Scientist: The starting design is a nanobody against a STAS domain-containing protein from Nevskiaceae, with each chain numbered sequentially rather than by an antibody scheme.

Target: MTAKTQLTGELTQQRVPELLTQIGTLAAATEIDLSGVTRTDSAGLALLLEISRRSHHRPVRFVRAPEQLRALAQFFGIAALLRLT

Starting design: QVKLEESGGGSVQTGGSLRLTCAASGRIPSDYVVGWFRQAPGKEREFVSGIRWSDGRTGYADSVKGRFTISRDNAKNTVDLQMNSLKPEDTAIYYCAAGRLGDGRNPESSLAYWGQGTQVTVSS

Predicted structure:
């Protein structure tokens, strides 16, 4: 179990396969810092929702999300589901 | 595939109104959200408003609540943004967007389409 971790770089369609290999570790974290995310598309956002679903017993906290990521989450209506702060 | 074209941008004085229209060239699937973002010079693109196609549920950024109203016309395949009580801070390029948030394990199931943008300028 990992207490805190950070995602950095692009959170995009092209990167989803790589992040899926780590999904068990990501879903086991108590907090994921998003301040290092440089670009987000809809596929990357959907992966965050999948991480949230897998951590349903003890939901991961996504912190310091960049404005572009928060804007896209608002557009799709999932900012509250992801508990973005 | 959906192609999006924005119209209705222009220049107005503070306190004025504009109505933006986004016309979709293809059928909008029911699981799509359609809406608006904006980008002011030197700032990041931000969410403005959206409408969920399946049930018409709307959402708004806090900065525009009470002043902007999003609506859709299923027969014309359009989404309108009525912008009232405009402020200089609303000056931006406004982009229509449409898409769906798919399965996070299948990246191709998540889609987003963007229009080319229309300029809105609000002068003092």
């Amino acid at each position: 179990m990992t207490a805190k971790t950070q995602l950095t770089g692009e959170l995009t369609q092209q990167r989803v396969p790589e992040l899926l290999t780590q999904i068990g570790t990501l879903a086991a974290a108590t907090e994921i810092d998003l301040s290092g995310v440089t670009r987000t598309d809809s596929a990357g956002l959907a992966l965050l929702l999948e991480i949230s679903r897998r951590s349903h017993h003890r939901p991961v906290r996504f912190v310091r999300a960049p404005e572009q990521l928060r804007a896209l989450a608002q557009f799709f209506g999932i900012a509250a589901l992801l508990r973005l702060t | 595939q959906v192609k999006l074209e924005e119209s209705g941008g222009g220049s107005v004085q503070t306190g004025g109104s504009l109505r933006l229209t986004c016309a979709a060239s293809g059928r909008i699937p029911s699981d799509y959200v359609v809406g608006w973002f904006r980008q002011a010079p030197g700032k990041e693109r931000e969410f403005v408003s959206g409408i969920r196609w399946s049930d018409g549920r709307t959402g708004y950024a806090d900065s525009v609540k009470g002043r902007f109203t999003i609506s859709r016309d299923n027969a014309k395949n359009t989404v309108d943004l009525q912008m009232n009580s405009l402020k200089p801070e609303d000056t931006a390029i406004y982009y229509c967007a449409a898409g769906r948030l798919g399965d996070g394990r299948n990246p191709e199931s998540s889609l987003a389409y963007w229009g080319q943008g229309t300029q809105v300028t609000v002068s003092s």

How does it sit?

Colleague: All structures and binding outcomes here come from computation, not measurement. The binder's V33 in CDR1, framework F37 and F47, and A97 in CDR3 gather around the target's helical F75. Further along CDR3, L101 lies against target S42, L45, A46, F76 and I78, while P107 meets Q13 and V16. Binder R105 forms a salt bridge with target E50, though binder D103 and E44 sit near like charges, target E50 and E67 respectively.

Scientist: What happens with A97Y, P107G and L111I, all in CDR3?

Colleague: They are predicted to be severely damaging. The design has no reliable pose, so its new contacts are unknown. Tyrosine may crowd target F75, where alanine fitted, and glycine may loosen the loop beside target Q13 and V16. The start remains the baseline.

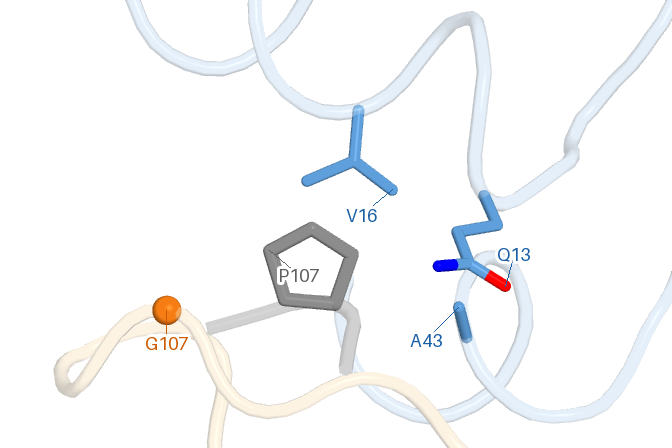
P107G laid onto the earlier pose near target Q13, V16 and A43, with the old side chain gray, the new one orange and target residues blue. The close-ups each come from a single predicted structure, whose polar contacts are dashed; the discussion ignores those that don't recur across predictions.

Scientist: And G50N in CDR2 with E108Y in CDR3?

Colleague: The modelled interaction gets stronger. Glycine 50 had no steady contact, whereas asparagine rests against target F75 and hydrogen bonds to its backbone. E108 only grazed target Q13, but tyrosine covers Q13, V16 and P17, while binder P107 lets go of Q13. The amide's bond or the ring's packing could each help. Both substitutions enter the baseline.

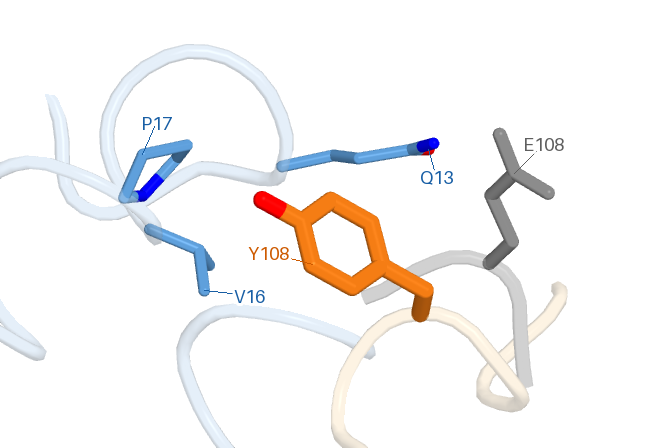
E108Y beside target Q13, V16 and P17.

Scientist: From there, what about A97K, R105H and S110P in CDR3?

Colleague: That combination is predicted to be very damaging. Lysine keeps alanine's contact with target F75 but puts a charge beside that ring. Histidine loses R105's backbone hydrogen bond with target E50, and proline loses serine's packing on target S42 and A43. The pose shifts: binder R100 and G102 gain hydrogen bonds to S42, but N50 stops packing on F75. The baseline stays.

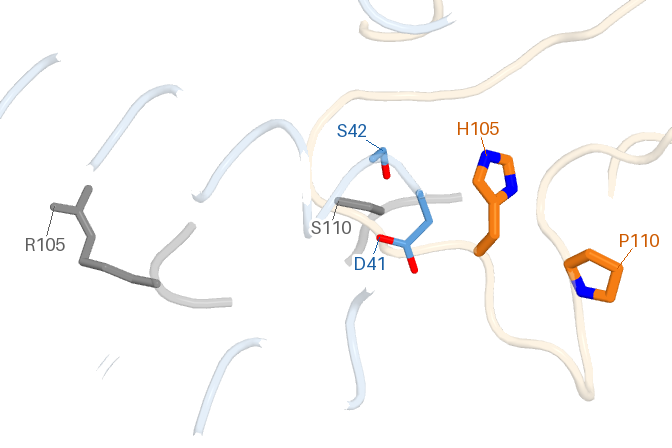
R105H and S110P near target D41 and S42, with the old binder laid onto the new pose.

Scientist: How do V33W in CDR1 and A98V and S110V in CDR3 fare?

Colleague: The modelled interaction gets much weaker, so none is kept. Tryptophan retains valine's contacts with target F75 and F76, reaches G77 and hydrogen bonds to the F76 backbone. Position 98 still only brushes F75, while V110 largely loses serine's contact with target S42 and A43. Extra contacts at one position don't guarantee a better design.

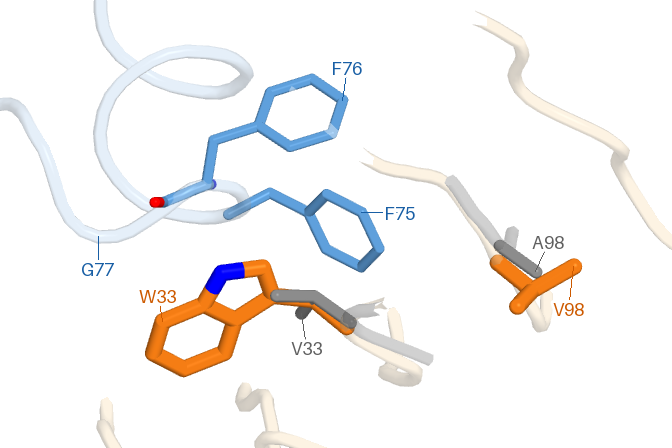
V33W and A98V by target F75, F76 and G77.

Scientist: Suppose CDR3 takes R100L and G102R.

Colleague: The pair is predicted to be damaging and is dropped. Position 100 skims target S42 and F76 either way, and 102 has no steady partner before or after, so the contacts don't explain it.

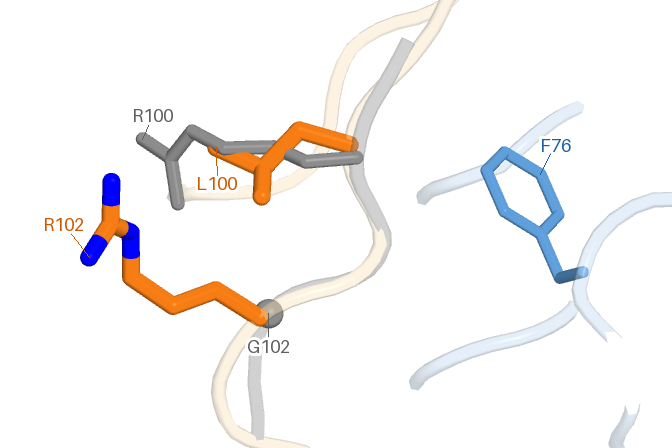
R100L and G102R near target F76.

Scientist: What about Y108G and A112N, also in CDR3?

Colleague: They are predicted to be tolerated, with little change, and the baseline stands. Glycine gives up tyrosine's packing on target Q13, V16 and P17, and position 112 still just grazes target S42. This suggests the ring is dispensable and N50 mattered more in the earlier gain, though neither is tested alone.

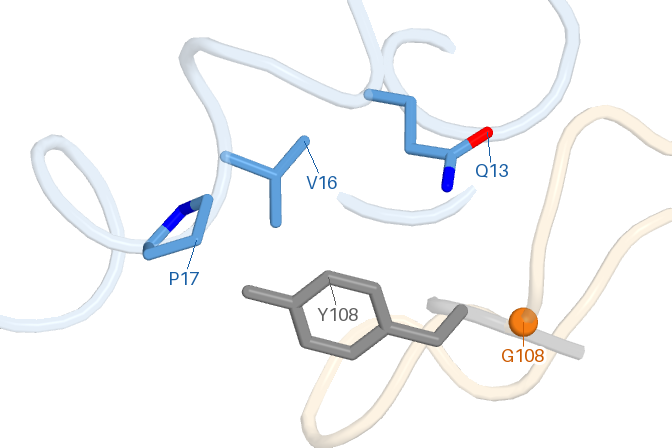
Y108G next to target Q13, V16 and P17.

Scientist: And two lysines, G35K in CDR1 and S110K in CDR3?

Colleague: The modelled interaction becomes far weaker, with no dependable pose, and both are discarded. G35 lay at the edge of target F75, and S110 against target S42 and A43. A long charged chain may not fit beside F75, but the two effects can't be separated.

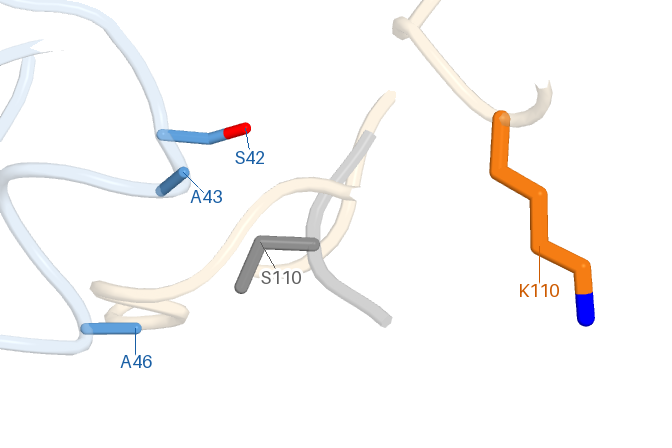
S110K laid onto the earlier pose near target S42, A43 and A46.

Scientist: What do N50V in CDR2 and G102T and R105K in CDR3 do?

Colleague: Together they are predicted to be highly damaging. Valine still touches target F75, but its side chain cannot make asparagine's hydrogen bond. T102 barely reaches target A46, and K105 loses arginine's contacts with target E50 and R53. Binder S110 moves from target S42 to Q13. The lost bond to F75 is one plausible cause, and the baseline holds.

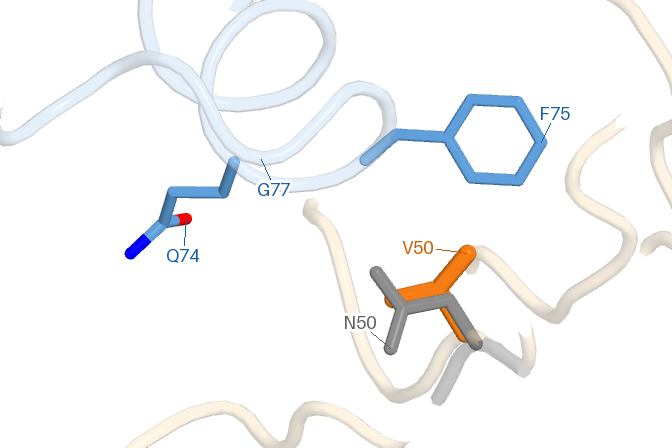
N50V beside target Q74, F75 and G77.

Scientist: How about G35D in CDR1 with D103P and Y108R in CDR3?

Colleague: The modelled interaction gets much weaker and no credible pose emerges, so they are left out. D103 had no steady contact, and Y108's packing already looked dispensable. I suspect the charge introduced near target F75, as with G35K, though proline could also distort the loop.

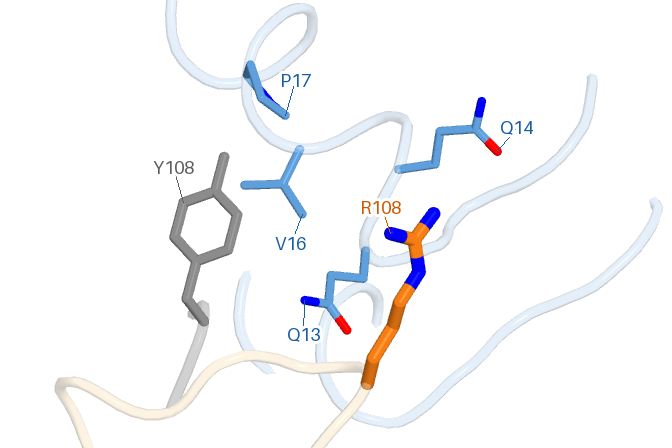
Y108R laid onto the earlier pose by target Q13, Q14, V16 and P17.

Scientist: And R100Q with G102I in CDR3?

Colleague: A heavily damaging pair, by prediction, and not retained. Glutamine only grazes target F76. Isoleucine, unlike glycine, packs against target L45, A46 and F76, but binder L101 loses S42. It may intrude on leucine's site, or the loop may need glycine's flexibility, which would also fit the arginine and threonine designs.

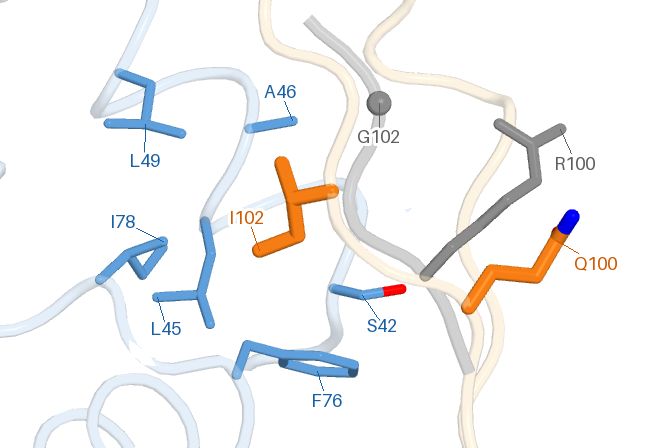
G102I and R100Q among target S42, L45, A46, L49, F76 and I78.

Scientist: What comes of G104A, P107I and L111Y in CDR3?

Colleague: The modelled interaction weakens sharply, leaving no trustworthy pose and the same baseline. G104 skimmed target A46 and E50, P107 rested on V16, and L111 made a backbone hydrogen bond with S42. Replacing proline and enlarging leucine might reshape the loop.

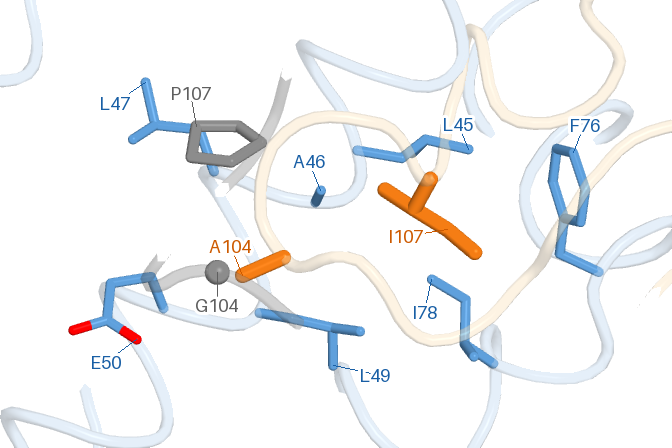
P107I and G104A laid onto the earlier pose, with target L45, A46, L47, L49, E50, F76 and I78.

Scientist: Consider A97L and L101Y, again in CDR3.

Colleague: They are predicted to be strongly damaging and go no further. L97 still meets target F75, but binder F47 loses target A71. Tyrosine 101 keeps target L49, F76 and I78 while losing S42, L45 and A46. Its long, flat ring probably suits this mostly hydrophobic patch less well than leucine does.

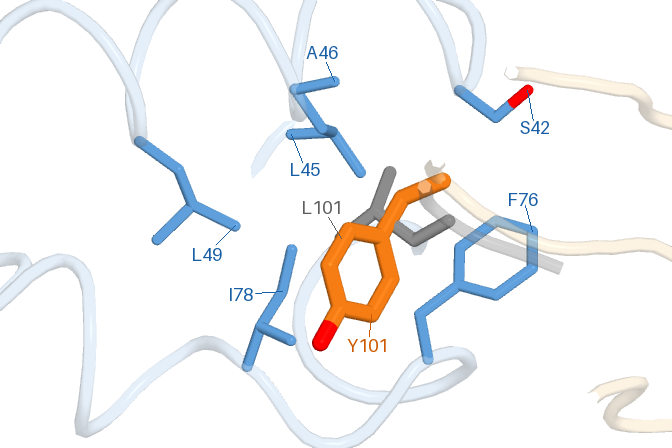
L101Y against target S42, L45, A46, L49, F76 and I78.

Scientist: And A97N with L101T at those positions?

Colleague: Here too the modelled interaction gets far weaker, and the pose is unresolved. Asparagine brings a polar group toward target F75, and threonine is probably too short and polar to replace leucine against target F76 and I78. Neither is kept.

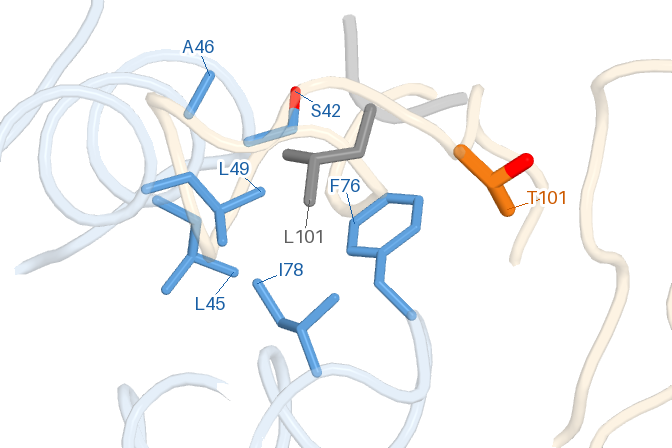
L101T laid onto the earlier pose by target S42, L45, A46, L49, F76 and I78.

Scientist: What about G99K, L101Y and Y108F in CDR3?

Colleague: The set is predicted to be very damaging, with no convincing pose, so the baseline is unchanged. Y108F removes only a hydroxyl. Likelier causes are lysine where glycine brushed target F76, or losing leucine 101 again.

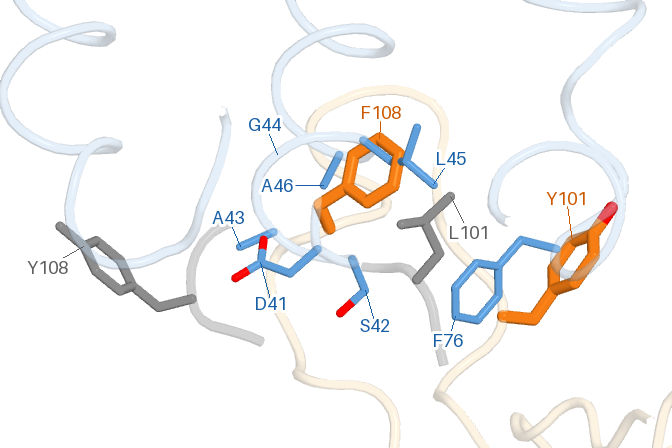
Y108F and L101Y laid onto the earlier pose, with target D41, S42, A43, G44, L45, A46 and F76.

Scientist: How does CDR3 take G104H, N106Y and S110R?

Colleague: This design is predicted to be advantageous and becomes the baseline. Histidine packs against target L20, whereas glycine skimmed A46 and E50. Y106 newly grazes target Q13, and R110 gives up serine's contacts with S42 and A43. Binder R100 and G102 gain backbone hydrogen bonds with target S42, although L101 loses L45 and A46, and F37 loses L72. The loop seems to resettle, but no single substitution can take the credit. Similar S42 bonds appeared in the design containing A97K, so they aren't sufficient alone.

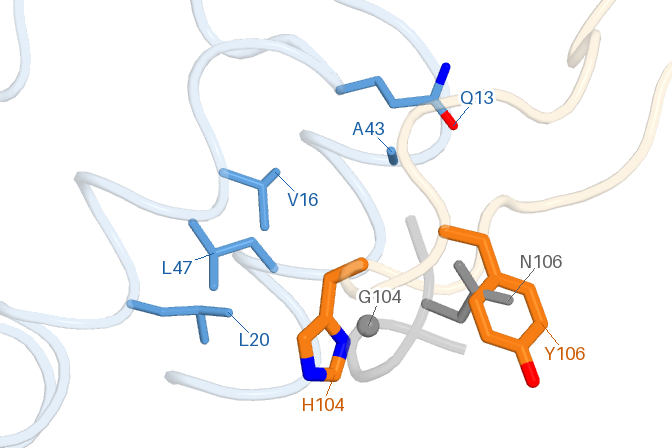
G104H and N106Y near target Q13, V16, L20, A43 and L47, with the old binder laid onto the new pose.

Scientist: On that baseline, what do R100M and L111F in CDR3 do?

Colleague: The modelled interaction gets much weaker, and both are dropped. Methionine preserves the backbone hydrogen bond with target S42. Leucine 111 was packed against target Q13, D41 and A43, but phenylalanine only skims Q13, D41 and S42. The ring may fit poorly, though losing arginine could also matter.

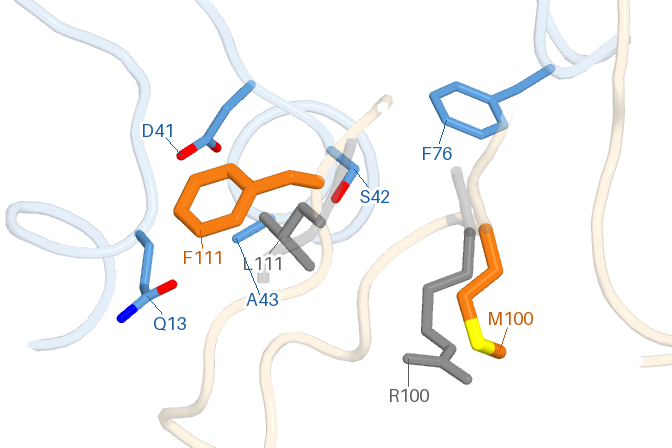
L111F and R100M near target Q13, D41, S42, A43 and F76.

Scientist: Which design is best overall?

Colleague: The one carrying G50N, G104H, N106Y, E108Y and S110R. Its predicted binding is far stronger than the start's, and its interface is modelled with confidence.

Final design: QVKLEESGGGSVQTGGSLRLTCAASGRIPSDYVVGWFRQAPGKEREFVSNIRWSDGRTGYADSVKGRFTISRDNAKNTVDLQMNSLKPEDTAIYYCAAGRLGDHRYPYSRLAYWGQGTQVTVSS

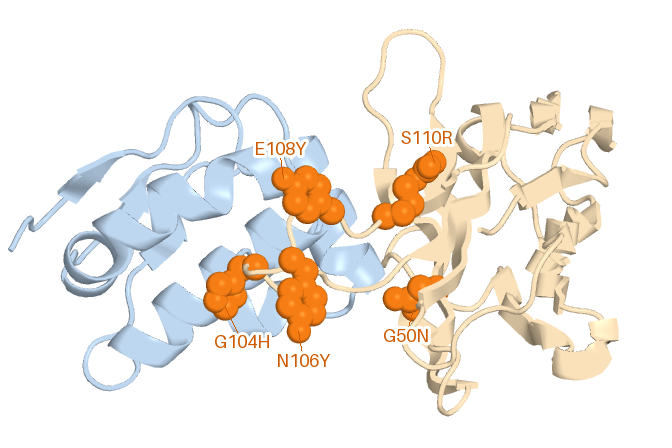
The whole final complex, target pale blue and binder pale orange, with side chains that differ from the start as orange spheres.

Scientist: So what does this target want from a binder?

Colleague: The predictions favor enclosing target F75 with the binder's hydrophobic V33, F37, F47 and small A97, with N50 supplying a hydrogen bond to its backbone. They favor leucine at binder 101 against target F76 and I78, and at 111 against Q13, D41 and A43. In the best design, CDR3 also makes backbone hydrogen bonds with target S42 through R100 and G102, and with Q13 through P107 and S109, while H104 covers target L20. Binder position 108 seems not to need a ring.

The predictions disfavor charge at binder 35, anything larger than alanine at 97, aromatic rings at 101 or 111, and replacing G102 or P107. Those warnings all come from combined substitutions, so they are patterns rather than isolated effects.